This case concerns a DUF1653 domain-containing protein from Clostridia and a three-helix minibinder of 77 residues modelled against it.
Target sequence: MSRRRPKDGEIYTHFKGKQYKVLHIAVNTETEEELVIYEALYDGHGIYARPLEMFLSPVDRRKYPDVLQEYRFELTGYAAPAEPAEEEQPVKEEVPLIIRFLDLESNEEKIKFLQRHRAELNRQFLSAAAESLGYTETGKTVEMQYEGVVNCLRMKIKYETGRLR
Starting binder sequence: METPEEFMERLRELLLRAYKISGGEDSEFFLKFVAKYEKAKRIYRKANEEVSEEDYEKLIEEMKKVLEEMEEELEEQ

This is the structural model for those sequences.
């Protein structure tokens, strides 16, 4: 009987008693093999990967005749997927959106960035963006904050502040 | 003796650290770092213009002060 795929946040108990939380199922792009990515819920919370078929496989009864658990991993709980709690230090590829905005050299690029990422903008981002421009925000909603920041950038472009290098 | 580029790289590292500890950017704490980082960027642009050696040295001293301020703020958390 085939078992259903593990879902993110489900807690499985290994037949030797240790517990693990499923984080994701990934695909190895070279082999097309699906891998279950899971976190140990003991000691140092190590992160492991195992082929999906192996994760779902039954206990070898020849080797472990007295184990009551039918499968190597059995579902025993559920935790809502926590935000990936913390990344110690992202490699340079995971630069926060606000820092990417701050590193743009021109006000024109900043406007394009805001437009491109509009769905990802929140009040915290827009408050930081306003601070970076020396703009005192008066808007109460994300939409009002966005328009204020964009208008500030347009005004700066009109004054031609970047023509002297 | 550090260059303007080295100051900016260090300041960027401090800005990233401030972001990580700010608890999701809700804070005057992070906004202080944003303001200081922008000030440093203006100083950096001036240092890359044709300026006198005396003015260049003043700009480097200003960047050093910004760096020291950001380091001090991180230690006060």

Every structure described here was computed, and every verdict on binding comes from a predicted interface score, not from a measurement.

The site on the target is a greasy patch with a charged and polar rim. Pro96, in a loop, and Ile98, Ile99, Leu102 and Ala128, in helices, provide the greasy part. Around them lie the acids Asp103 and Glu131, the base Lys110, and the polar Gln124 and Ser132. The starting binder met this surface with helix 1, helix 2 and the loop between them. Helix 1 offered Arg12, Leu15, Leu16 and Tyr19; helix 2 offered Phe30, Leu31, Val34, Tyr37, Glu38 and Lys41. Helix 3 stood away from the target. Swaps were tried on the working design, meaning the best version so far.

The first variant combined R12V and L16V, both on helix 1. It was far inferior by the score, and the starting design remained the working design. Binder Arg12 had formed a salt bridge with target Asp103, while Leu16 had rested against Pro96 and Ile99. The variant's own placement on the target was too uncertain to read contacts from. Valine carries no charge, so the loss of the salt bridge probably mattered, though the smaller side chain at 16 may have contributed.

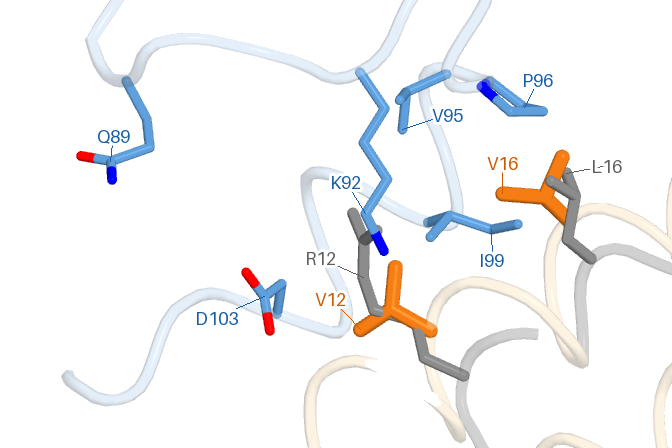
Close-up of R12V and L16V near target residues Pro96, Ile99 and Asp103, with old side chains gray, new ones orange and the target's residues blue. Only one of the repeated predictions is pictured each time, with dashes for its possible hydrogen bonds; the text follows the consensus of the predictions, so the two can differ.

The next variant carried K20Q at the end of helix 1, D26F in the loop and F30H on helix 2. Predicted affinity was much lower, so none of the three was kept. In the working design Lys20 had no lasting contact, Asp26 touched target Gln124, and Phe30 covered Ile98. No trustworthy pose came back for the variant. Histidine is more polar than phenylalanine and presumably suits a greasy isoleucine less well, but the three swaps cannot be separated.

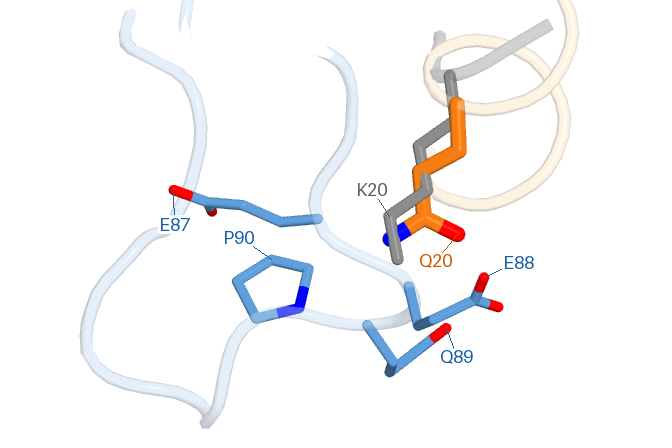
Close-up of K20Q, laid onto the earlier design's pose, with target residues Glu87, Glu88, Gln89 and Pro90.

D26N in the loop was then paired with A35R on helix 2. This variant is expected to enhance affinity, and it became the working design. Asp26 had only touched Gln124; Asn26 also reached target Ser127 and hydrogen-bonded to it. Ala35 had made slight contact with Glu131, whereas Arg35 lay against that acid and formed a salt bridge. The pose shifted, and binder Glu25 lost most of its contact with Gln124. Opposite charges at 35 and 131 offer a likely reason for the gain, although the share owed to each swap is unknown.

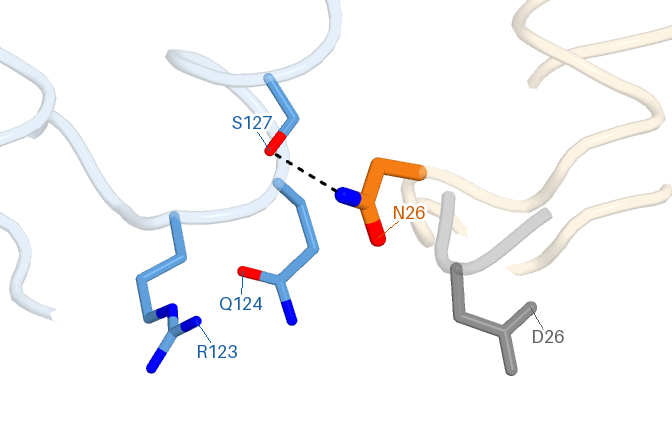
Close-up of D26N, with the old binder laid onto the new pose, near target residues Arg123, Gln124 and Ser127.

Three swaps followed together: E25Q in the loop, V34I on helix 2 and E72R on helix 3. The variant was superior by the score and replaced the working design. Residue 25 grazed Gln124 before and after, and residue 72 had no lasting contact either way. Val34 had touched Leu102, Glu131 and Ser132; Ile34 kept Leu102 and Ser132 and met Ala128 in place of Glu131. With another shift in pose, Asn26 gained a hydrogen bond to the backbone of Gln124 and Phe30 moved onto Ile99, while Arg12 and Leu16 let go of Ile99. The larger greasy side chain at 34 may have helped, but no variant tested it alone.

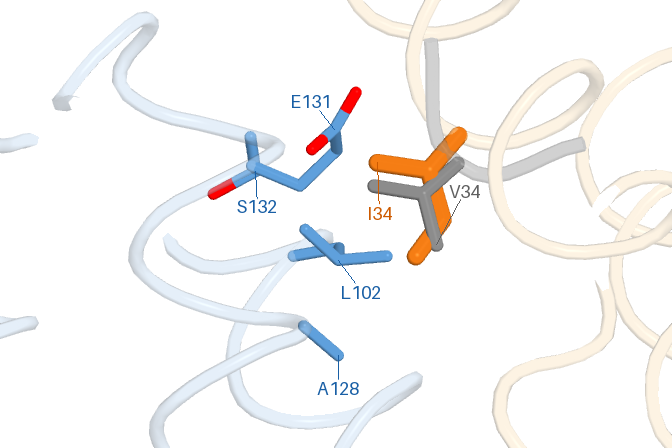
Close-up of V34I with target residues Leu102, Ala128, Glu131 and Ser132.

R12N and Y19M on helix 1 were next joined by K41Y on helix 2. Predicted binding was much weaker, and the working design stood. There, Arg12 held its salt bridge to Asp103, Tyr19 covered Pro96 and Ile98, and Lys41 hydrogen-bonded to the backbone of Leu102 despite the like charge of nearby Lys110. The variant's contacts could not be modelled reliably. Asparagine is polar but uncharged, so it could not have restored the salt bridge, a plausible part of the loss.

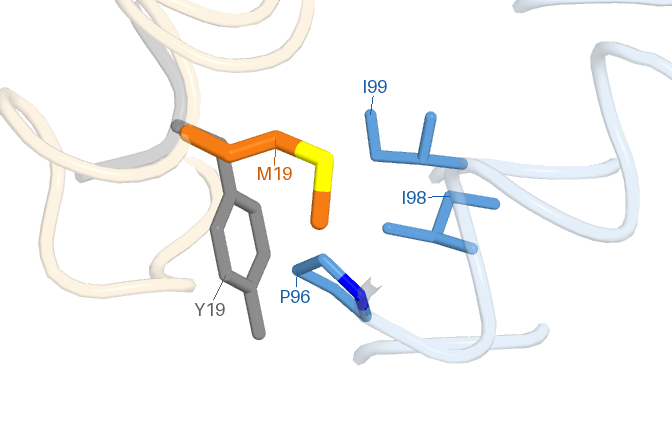
Close-up of Y19M, laid onto the earlier design's pose, with target residues Pro96, Ile98 and Ile99.

Another trio was R12T and L15F on helix 1 with L31Y on helix 2. It is expected to reduce affinity greatly, and the swaps were dropped. Leu15 had sat on Ile99, and Leu31 had sat against Ala128 and Glu131. Again the model gave no dependable arrangement of the variant on the target. Threonine, too, lacks the charge that Arg12 offered Asp103, which makes position 12 a reasonable suspect; the effects of the two bulkier aromatic side chains remain unresolved.

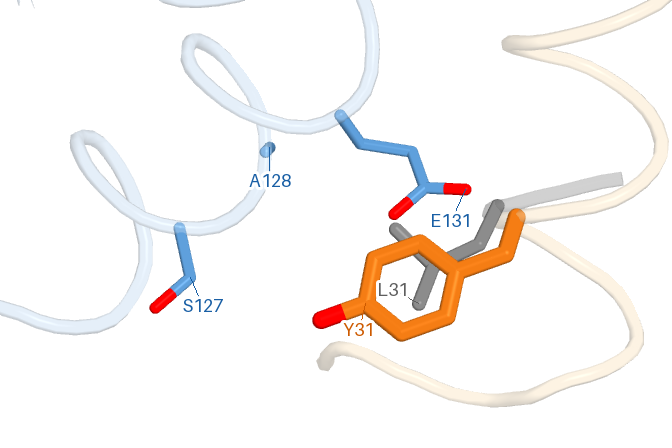
Close-up of L31Y, laid onto the earlier design's pose, with target residues Ser127, Ala128 and Glu131.

L15Y on helix 1, N26R in the loop and K41M on helix 2 made up the following variant. By the score it was far inferior, leaving the working design unchanged. The residues replaced were Leu15 on Ile99, Asn26 with its hydrogen bond to the backbone of Gln124, and Lys41 with its hydrogen bond to the backbone of Leu102. What the new side chains did is unclear, because the pose was unreliable. Methionine's side chain cannot replace lysine's hydrogen bond, which may explain some of the drop.

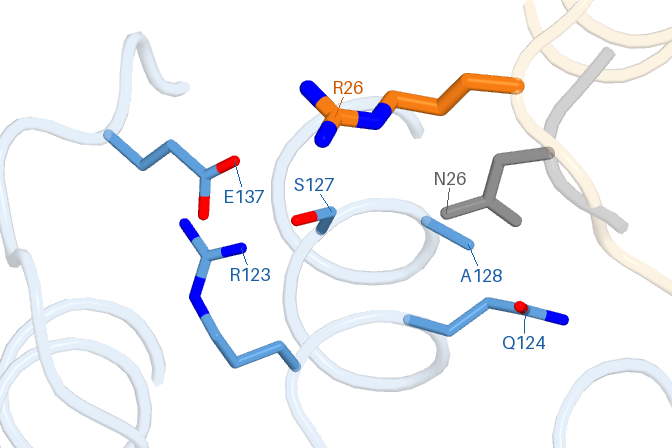
Close-up of N26R, laid onto the earlier design's pose, with target residues including Gln124, Ser127 and Ala128.

E38A on helix 2 came with Y56R on helix 3. Predicted affinity was essentially unchanged, and neither swap was carried forward. Residue 38 touched Ser132 both as glutamate and as alanine, and residue 56 never settled against the target. Elsewhere, Leu16 gained Ile99 as Phe30 lost it, and Lys41 exchanged the backbone of Leu102 for that of Asp103. Since alanine kept the contact with Ser132, the acid at 38 was probably not essential.

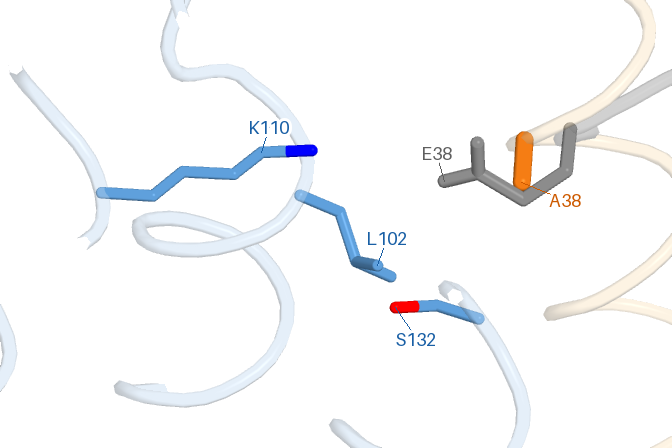
Close-up of E38A with target residues Leu102, Lys110 and Ser132.

In the next variant, Y37W on helix 2 accompanied E53P on helix 3. Predicted affinity was higher, and both swaps entered the working design. Tyr37 had rested on Leu102 and hydrogen-bonded to Asp103. Trp37 stayed on Leu102 but hydrogen-bonded to its backbone instead. Leu15 now reached Leu102 as well, Ile34 touched Glu131, and Lys41 added a hydrogen bond to the backbone of Leu104. Tryptophan's larger aromatic surface plausibly suits Leu102; residue 53 had no lasting contact before or after, so its part is unknown.

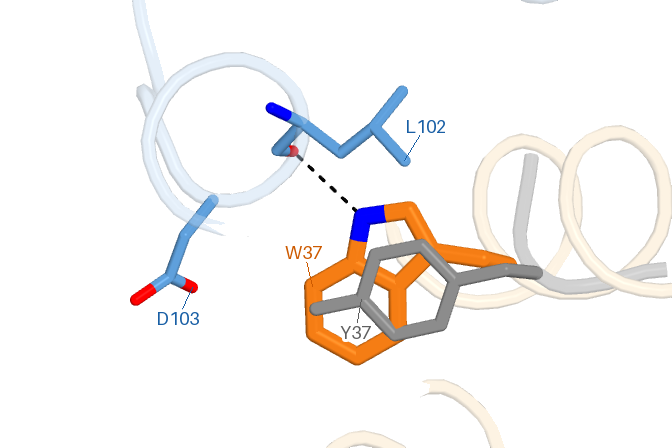
Close-up of Y37W with target residues Leu102 and Asp103.

K41M on helix 2 was tried again, this time with E76A on helix 3. The variant was inferior by the score, and the working design was retained. Lys41 had hydrogen-bonded to the backbones of Leu102 and Leu104; Met41 merely brushed Leu102 and Asp103. Leu15 also lost Leu102, and Ile34 lost Glu131, although Glu38 gained a salt bridge with Lys110. Residue 76 made no lasting contact in either version, so the missing hydrogen bonds at 41 are the likelier cause.

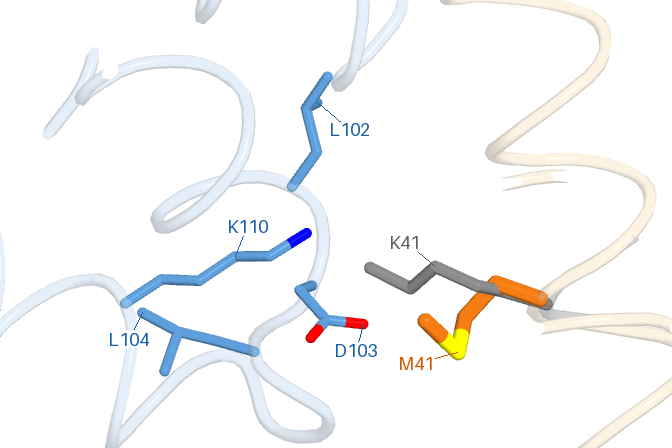
Close-up of K41M with target residues Leu102, Asp103, Leu104 and Lys110.

The same K41M was then combined with L16M on helix 1. Predicted binding was much weaker, so neither swap was adopted. Met16 kept Pro96 and added Ile99, yet Met41 again had only faint contact with Leu102 and Asp103. Arg12 no longer lay against Asp103, Leu15 lost Leu102, and the backbone of Gly24 lost its hydrogen bond to Gln124. The loss of lysine's polar contacts is once more a likely contributor.

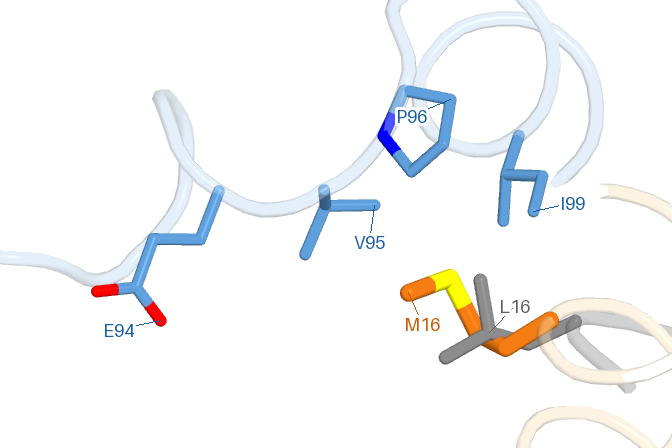
Close-up of L16M with target residues Glu94, Val95, Pro96 and Ile99.

L16M returned beside E50S, a loop swap. The score put this variant level with the working design, which was left as it was. Leu16 had touched Pro96; Met16 touched Val95, Pro96 and Ile99. Residue 50 had no lasting contact before or after, and Ile34 let go of Glu131. Both leucine and methionine are greasy, which may be why the exchange was tolerated here.

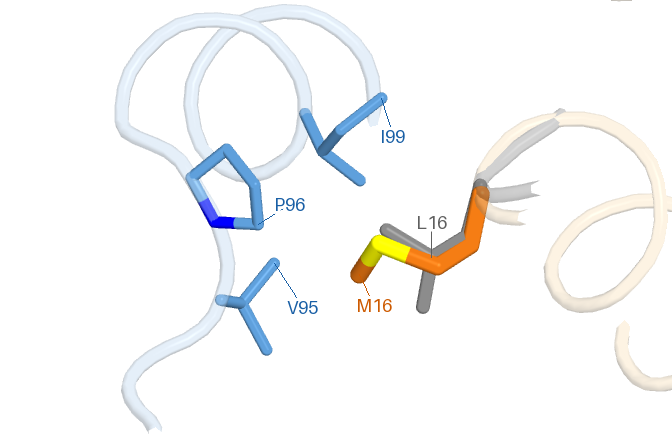
Close-up of L16M with target residues Val95, Pro96 and Ile99.

Two neighbors on helix 2 changed in the next variant, F30R and L31I. It is expected to reduce affinity severely, and the working design was kept. Phe30 had covered Ile99, and Leu31 had lain against Glu131. No reliable pose was available to show what replaced them. A charged arginine is a poor match for greasy Ile99, so F30R is suspect, but L31I cannot be cleared.

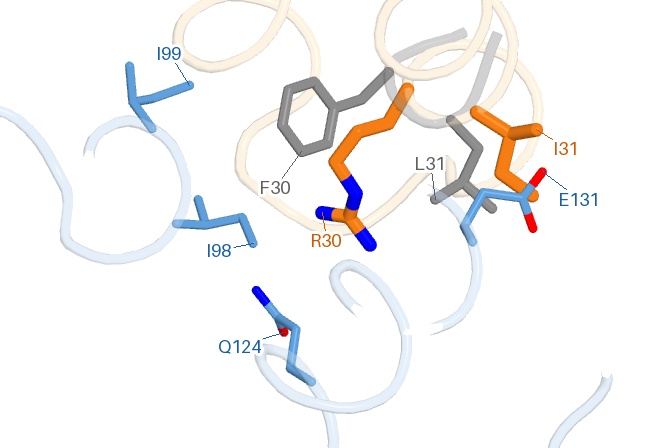
Close-up of F30R and L31I, laid onto the earlier design's pose, with target residues Ile98, Ile99, Gln124 and Glu131.

G23Q in the loop, F33M on helix 2 and K64Q on helix 3 were then made together. Predicted affinity barely differed, and the working design did not change. None of these positions had a lasting contact with the target in either version, which fits the flat result. Ile34 did lose Ala128 and Glu131, without a visible penalty.

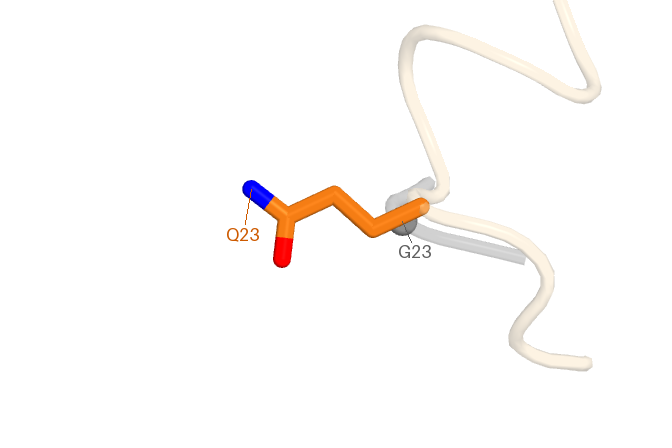
Close-up of G23Q, with no target residue close enough to be drawn.

L15M and Y19W, both on helix 1, formed the last variant. By the score it was far inferior, and the working design remained in place. Trp19 kept Tyr19's contacts with Pro96 and Ile98, but Met15 only skimmed Ile99 and Leu102, where Leu15 had sat firmly. Asn26 lost its hydrogen bond to Gln124, Phe30 lost Ile99, and Lys41 lost its bond to Leu102. These losses fit the drop, but do not show which swap caused them.

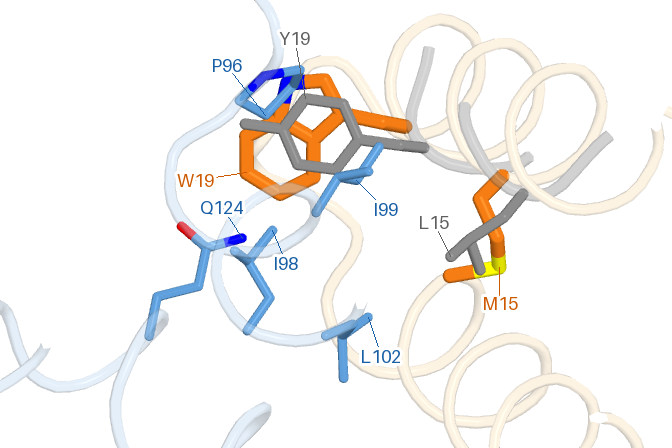
Close-up of L15M and Y19W with target residues Pro96, Ile98, Ile99, Leu102 and Gln124.

The best design overall was therefore the one carrying E25Q, D26N, V34I, A35R, Y37W, E53P and E72R, with predicted binding far stronger than the starting design's.
Final binder sequence: METPEEFMERLRELLLRAYKISGGQNSEFFLKFIRKWEKAKRIYRKANEEVSPEDYEKLIEEMKKVLEEMERELEEQ

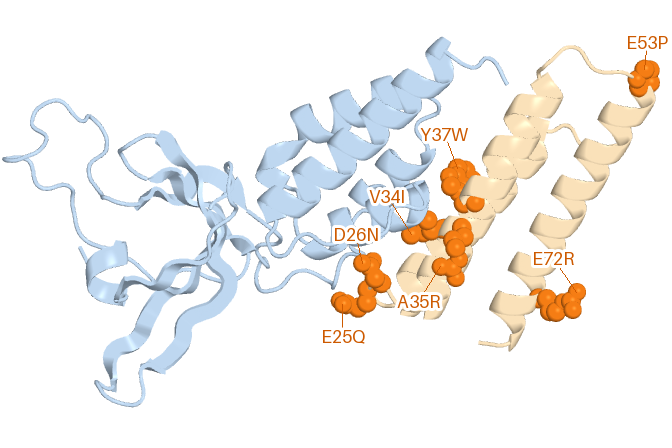
The whole final complex, with the target pale blue, the binder pale orange and the side chains that differ from the start shown as orange spheres.

For this target, the predictions favor a greasy center with well-placed polar and charged contacts around it. On helix 1, position 12 favors arginine facing Asp103: valine, asparagine and threonine all accompanied large losses, though never alone. Leucine at 15 and tyrosine at 19 are the safest choices against Ile99, Leu102, Pro96 and Ile98, while 16 appears to accept leucine or methionine.

In the loop, asparagine at 26 suits the polar surface around Gln124. On helix 2, phenylalanine at 30 and leucine at 31 are best kept, isoleucine at 34 and tryptophan at 37 suit the area around Leu102, and arginine at 35 can pair with Glu131. Lysine at 41 is favored for its hydrogen bonds to the target's backbone, even with Lys110 nearby; every variant that replaced it scored worse. Position 38 seems more forgiving.

The main things to avoid are losing the positive charge at 12, placing polar or charged side chains at 30, and giving up lysine at 41. Most swaps were tested in company, so these are leanings, not isolated effects.